Reshaping an antibody interface with a DUF3343 protein

The target is a bacterial protein containing a DUF3343 domain, and the binder is an antibody Fv.

Target sequence: MESNVLYLFKNTRAVILAQKSIIKLNLKCLIIPVPRTISSECGMCIETKKSNEELIDKTLDELGIYYHKK

Starting Fv: VH: QVHLVQSGSELKKPGASVKVSCKASGYTSKIFILKWVRQAPGQGLEWMGWIIPEYRISAYAQGFTGRFVFSLDTSVDTAFLEISSLKTEDTGIYYCATRIEVPDPDDPGGYKQSSVWGRGTLVTVSS VL: QSVLTQPPSASGTPGQSVNISCSGSSSNIGEMYVYWYQQLPGTAPKLLIYRNNERASGVPDRFSGSKSDTSASLAISGLRSEDEADYYCATYDMDQGTSLFGGGTKLTVL

The site combines helical surfaces, bearing Arg13, Leu17, Leu25 and residues from Glu54 to Leu63, with loops that include Asn11 and Gly64 to Tyr66. Binder residues are marked heavy-chain or light-chain and numbered sequentially along each chain; unmarked residues belong to the target. Every structure and outcome here is a computed prediction, not a laboratory measurement. Each trial modifies the incumbent, the best design so far, and is compared with it.

Trial 1 combines heavy-chain I52N with light-chain E31M/Y92V. Heavy-chain Ile52 grazes Leu25, light-chain Glu31 hydrogen-bonds to Asn11, and light-chain Tyr92 packs against Leu17 and Leu63. The thing to know about this combination is that it greatly weakens the predicted interaction. No reliable bound structure emerges, so the starting design stays. Losing the aromatic ring over two leucines is a plausible cause, but the three swaps cannot be separated.

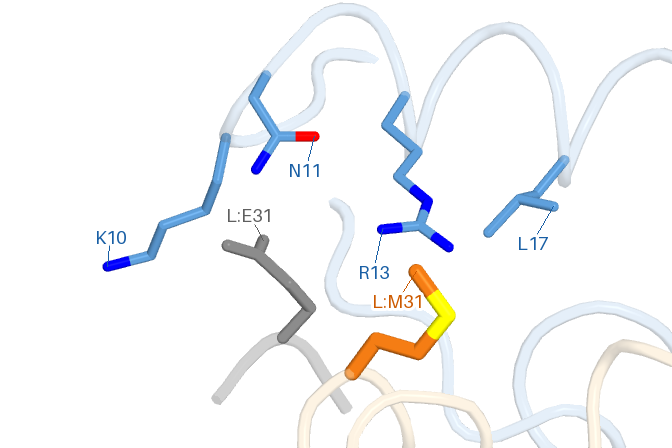
Light-chain E31M near Lys10, Asn11, Arg13 and Leu17, with the old side chain gray, the new one orange and target residues blue. Only one of the repeated predictions is pictured each time, with dashes for its possible hydrogen bonds; the discussion ignores those that don't recur across predictions.

Trial 2 makes light-chain M94G, at a methionine lying against Arg13 and Leu17. In this binder, the swap reduces predicted binding and is dropped. Glycine only brushes Leu17 and Lys20. New hydrogen bonds form to Ser21 and Lys24, but light-chain Tyr92 leaves Leu17 and two other light-chain tyrosines lose contacts. The methionine probably both covers nonpolar surface and helps seat its neighbors.

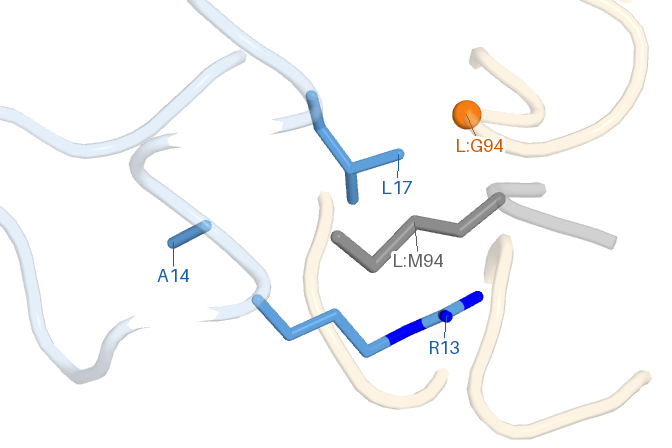
Light-chain M94G beside Arg13, Ala14 and Leu17.

Trial 3 joins heavy-chain F32I to light-chain S26N/Y33T. Heavy-chain Phe32 rests on Leu55, Lys58 and Thr59, while light-chain Ser26 has no steady contact. Light-chain Tyr33 packs along Gly64, Ile65 and Tyr66, with a backbone-to-backbone hydrogen bond to Gly64. The prediction flags an affinity loss, and the set is discarded. The isoleucine misses Thr59, the asparagine finds no partner, and the threonine keeps the backbone bond but misses Ile65. Shrinking two aromatics may cost more than a few new contacts repay.

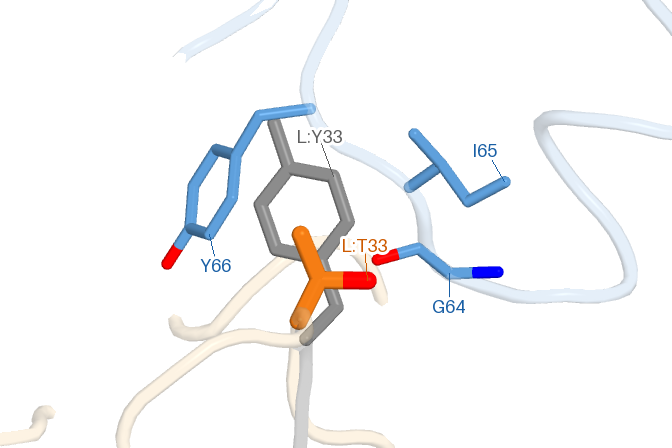
Light-chain Y33T against Gly64, Ile65 and Tyr66.

Trial 4 tests heavy-chain K35N with light-chain E31L/N52F. Heavy-chain Lys35 forms a salt bridge with Glu62, and light-chain Glu31 and Asn52 hydrogen-bond to Asn11 and Tyr66, respectively. Predicted binding worsens, so none is kept. The new asparagine hydrogen-bonds to Glu62, the leucine packs on Arg13 and the phenylalanine on Tyr66. Trading a charge pair and two hydrogen bonds for these contacts seems a poor exchange, though no single swap can be blamed.

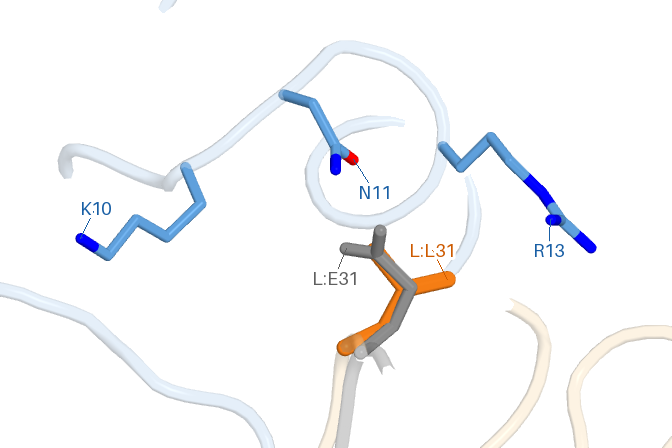
Light-chain E31L near Lys10, Asn11 and Arg13.

Trial 5 makes heavy-chain I52L, where isoleucine just reaches Leu25. The swap leaves the predicted interaction about the same, and the incumbent stands. Leucine skims Leu25 and Leu55 without settling on either, as might be expected when one nonpolar isomer replaces another in a loose contact.

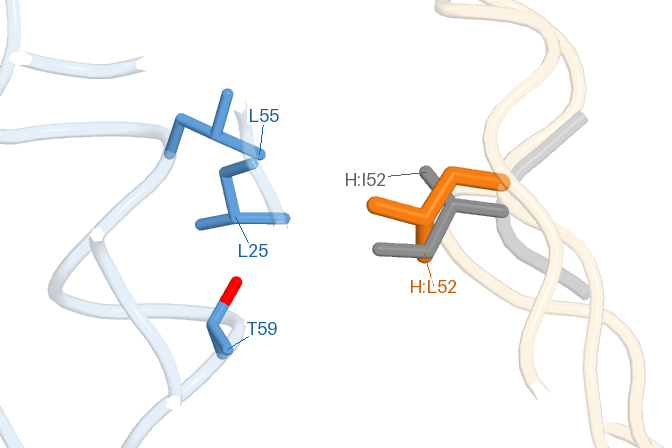
Heavy-chain I52L near Leu25, Leu55 and Thr59.

Trial 6 introduces heavy-chain R99E. The arginine pairs with Glu62 and hydrogen-bonds to the backbone of Asp61. In the model, this swap reduces binding and is rejected. Both interactions disappear, light-chain Tyr35 slips off Gly64, and the new carboxylate sits close to Glu62. Repulsion in place of attraction is the likely explanation.

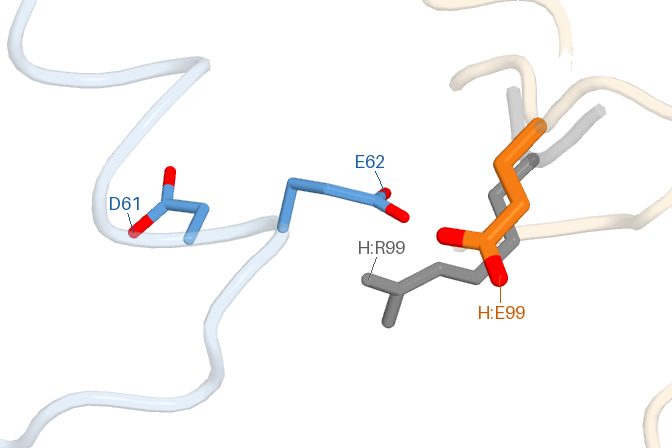
Heavy-chain R99E facing Asp61 and Glu62.

Trial 7 makes heavy-chain I33Y, at an isoleucine packed against Glu62. The prediction flags an affinity gain, and this design becomes the incumbent. Tyrosine spans both Thr59 and Glu62, while heavy-chain Phe32 gives up Thr59 and two light-chain hydrogen bonds to Tyr66 lapse. Broader coverage of the helix by the ring apparently outweighs those losses.

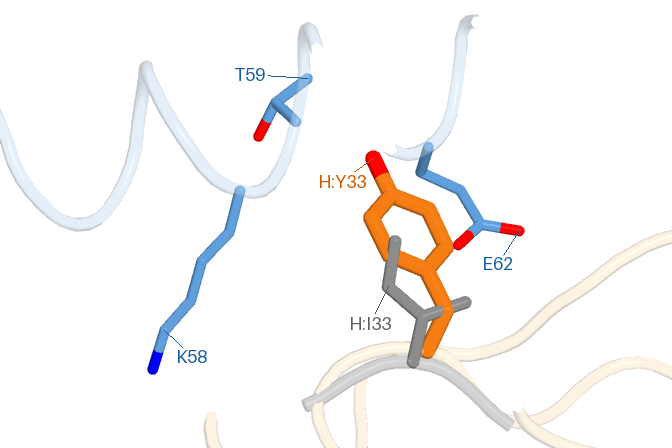
Heavy-chain I33Y beside Lys58, Thr59 and Glu62.

Trial 8 combines heavy-chain D106R with light-chain M32L/Y33R. Heavy-chain Asp106 has no steady contact, light-chain Met32 touches Leu17, Leu63 and Ile65, and light-chain Tyr33 lines Gly64 to Tyr66. Predicted binding holds, and the incumbent is retained. The heavy-chain arginine remains unengaged, the leucine exchanges Leu63 for Gly64, and the hydrogen bonds to Tyr66 return. Light-chain Arg33 misses Ile65 but preserves the backbone bond to Gly64, suggesting that a long side chain can stand in for the ring, at least in this combination.

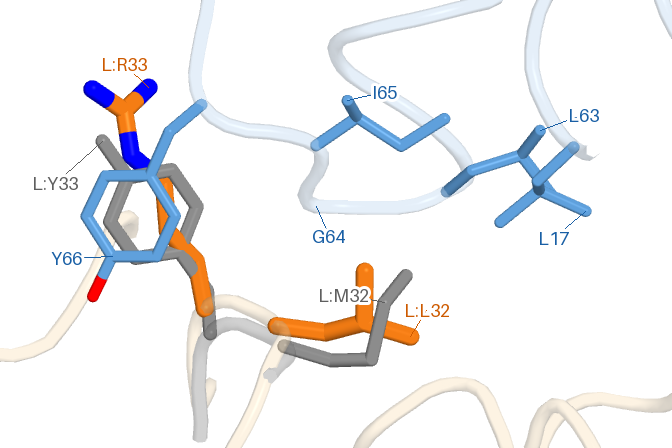
Light-chain M32L/Y33R near Leu17 and Leu63 to Tyr66.

Trial 9 makes heavy-chain Y55G, removing a ring that packs on the target's Leu55. The swap weakens the predicted interaction and is not kept. Glycine has no lasting contact, and light-chain Met32 loses Leu63, although polar contacts form with Lys58 and Tyr66. Having no side chain here may expose the leucine or loosen the binder's loop.

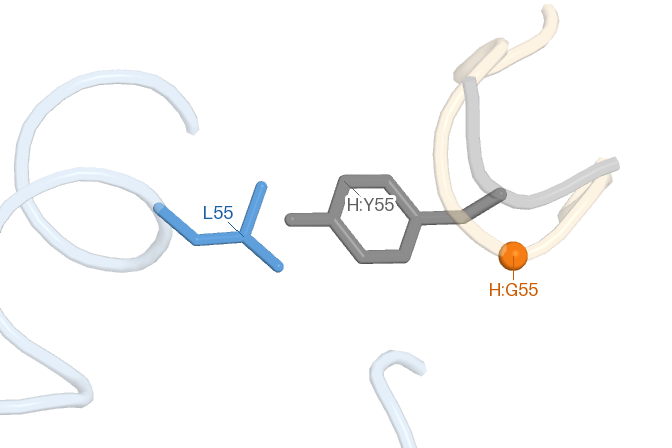
Heavy-chain Y55G opposite the target's Leu55.

Trial 10 tests light-chain M32L/N52D/M94D. Light-chain Met32 touches Leu17, Leu63 and Ile65, light-chain Asn52 now has no steady partner, and light-chain Met94 covers Arg13 and Leu17. In this binder, the set reduces predicted binding and is dropped. The leucine loses Leu63, and light-chain Asp52 stays unpaired. Light-chain Asp94 forms a salt bridge with Lys20 but leaves Arg13 and puts a charge against Leu17, which may offset the new pairing.

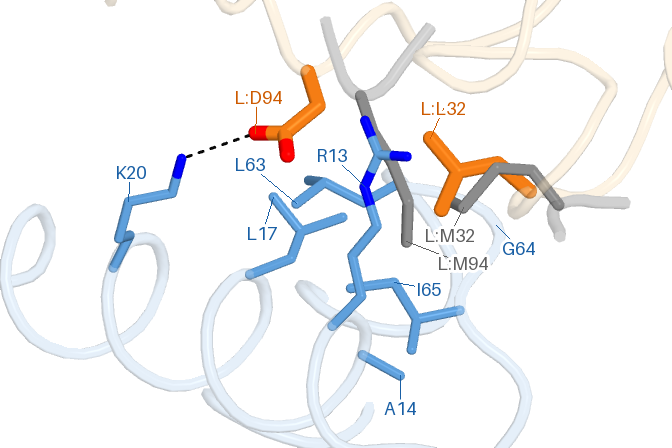
Light-chain M32L/M94D near Arg13, Leu17, Lys20, Leu63 and Ile65.

Trial 11 makes light-chain M32L alone, at the methionine spanning Leu17, Leu63 and Ile65. The prediction flags an affinity loss, and the incumbent stays. Leucine touches only Gly64 and Ile65, although heavy-chain Arg99 gains a salt bridge with Asp61. In this background, the branched side chain seems to reach the two leucines less well than flexible methionine does.

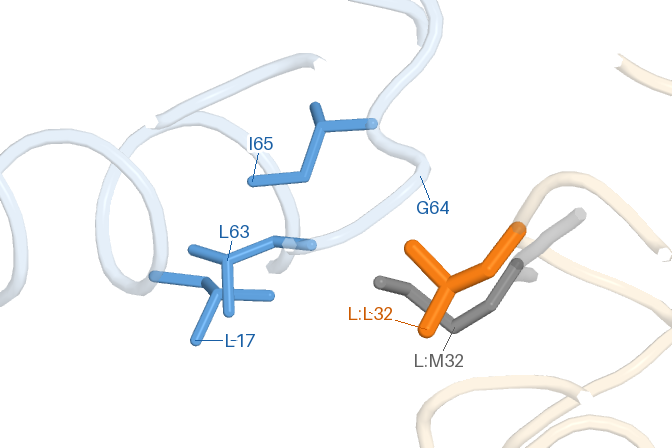
Light-chain M32L among Leu17, Leu63, Gly64 and Ile65.

Trial 12 makes light-chain M94D alone, again replacing the methionine on Arg13 and Leu17. Predicted binding worsens sharply, and the swap is discarded. No dependable complex is modelled, so there are no new contacts to inspect. Taken with the glycine result, this suggests that the position needs nonpolar bulk, despite the positive charges nearby.

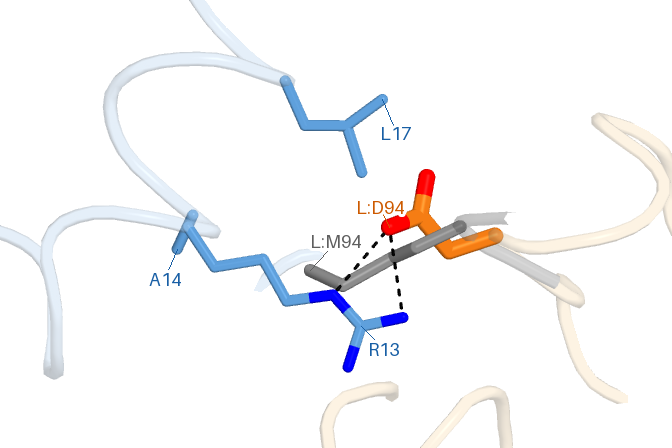
Light-chain M94D beside Arg13, Ala14 and Leu17.

Trial 13 joins heavy-chain F32Y to light-chain M32L/N52D. Heavy-chain Phe32 packs on Leu55 and Lys58, light-chain Met32 on Leu17, Leu63 and Ile65, and light-chain Asn52 is unpaired. The combination strengthens the predicted interaction and becomes the incumbent. The tyrosine hydrogen-bonds to Glu54 and lies along Lys58, which gains a salt bridge with heavy-chain Glu101. The leucine touches Gly64 and Ile65, and the aspartate hydrogen-bonds to Tyr66. Since light-chain M32L alone is unfavorable, the gain probably comes from one or both of its companions.

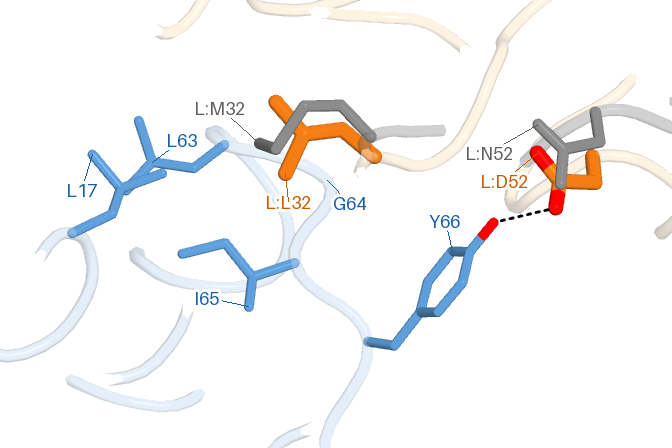
Light-chain M32L/N52D near Leu17 and Leu63 to Tyr66.

Trial 14 makes heavy-chain Y32S, at the tyrosine engaging Glu54 and Lys58. In the model, the swap reduces binding and is rejected. Serine still touches Lys58, but the Glu54 contacts and the salt bridge from heavy-chain Glu101 vanish. A hydroxyl alone appears insufficient without the ring's reach and packing surface.

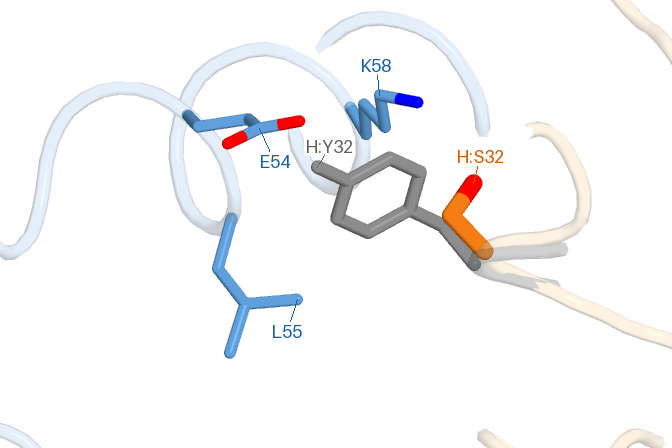
Heavy-chain Y32S near Glu54, Leu55 and Lys58.

Trial 15 combines heavy-chain Y32F/Y33I with light-chain L32M. Heavy-chain Tyr32 engages Glu54 and Lys58, heavy-chain Tyr33 packs on Glu62 and now hydrogen-bonds to Thr59, and light-chain Leu32 touches Gly64 and Ile65. The prediction flags little change in affinity, so the incumbent remains. Hydrogen bonds and the Lys58 salt bridge are lost, and the isoleucine touches only Glu62. Perhaps in compensation, the phenylalanine spreads over Leu55, Lys58, Thr59 and Glu62, and the methionine regains Leu17 and Leu63. This variant differs from the start only by light-chain N52D, indirect evidence that the aspartate helps.

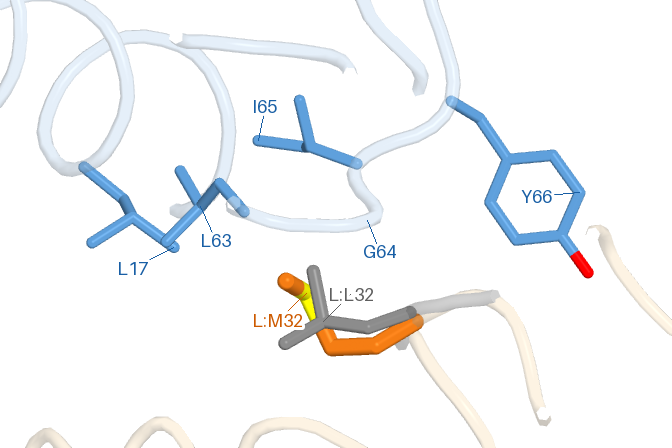
Light-chain L32M near Leu17 and Leu63 to Tyr66.

Trial 16 makes heavy-chain Y55V, at the tyrosine resting on the target's Leu55. Predicted binding improves, and the swap is carried forward. Valine only brushes Leu25 and Leu55, so the contacts do not explain the gain. A compact side chain may fit more easily than tyrosine while restraining the loop better than glycine.

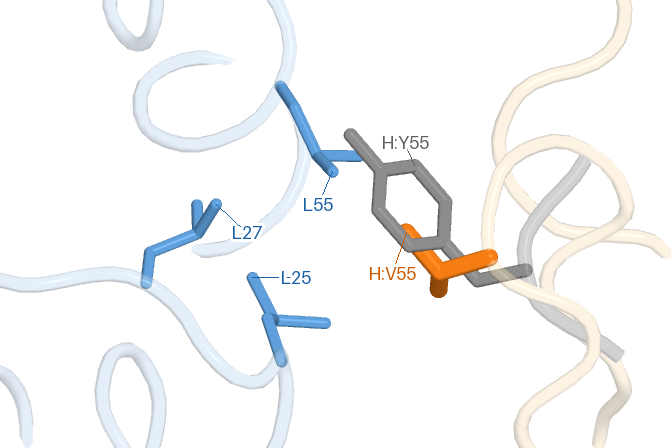
Heavy-chain Y55V near the target's Leu25, Leu27 and Leu55.

The best design overall carries heavy-chain F32Y/I33Y/Y55V and light-chain M32L/N52D. Its interface is confidently modelled, and it is predicted to bind far better than the start.

Final Fv: VH: QVHLVQSGSELKKPGASVKVSCKASGYTSKIYYLKWVRQAPGQGLEWMGWIIPEVRISAYAQGFTGRFVFSLDTSVDTAFLEISSLKTEDTGIYYCATRIEVPDPDDPGGYKQSSVWGRGTLVTVSS VL: QSVLTQPPSASGTPGQSVNISCSGSSSNIGELYVYWYQQLPGTAPKLLIYRDNERASGVPDRFSGSKSDTSASLAISGLRSEDEADYYCATYDMDQGTSLFGGGTKLTVL

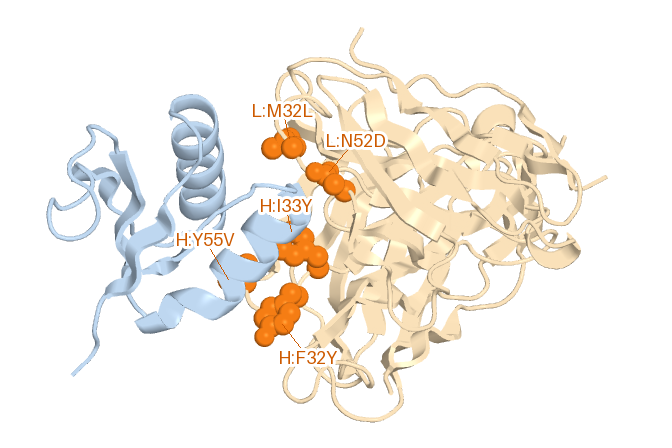
The final complex, with the target pale blue, the binder pale orange and side chains that differ from the start as orange spheres.

For this target, the predictions favor positive charge facing Asp61 and Glu62, supplied by heavy-chain Arg99 and Lys35 and light-chain Arg51. Along the same helix they favor aromatics at heavy-chain 32 and 33, although phenylalanine with isoleucine does about as well as two tyrosines in one combination. Valine is preferred at heavy-chain 55. The surface around Leu17 and Leu63 appears to want nonpolar bulk from light-chain Met94 and, less certainly, Tyr92. The Gly64 to Tyr66 loop suits a backbone hydrogen bond from light-chain 33 and probably an aspartate at light-chain 52. The changes to avoid are an acid at heavy-chain 99, glycine or aspartate at light-chain 94, glycine at heavy-chain 55, serine at heavy-chain 32, and light-chain M32L on its own.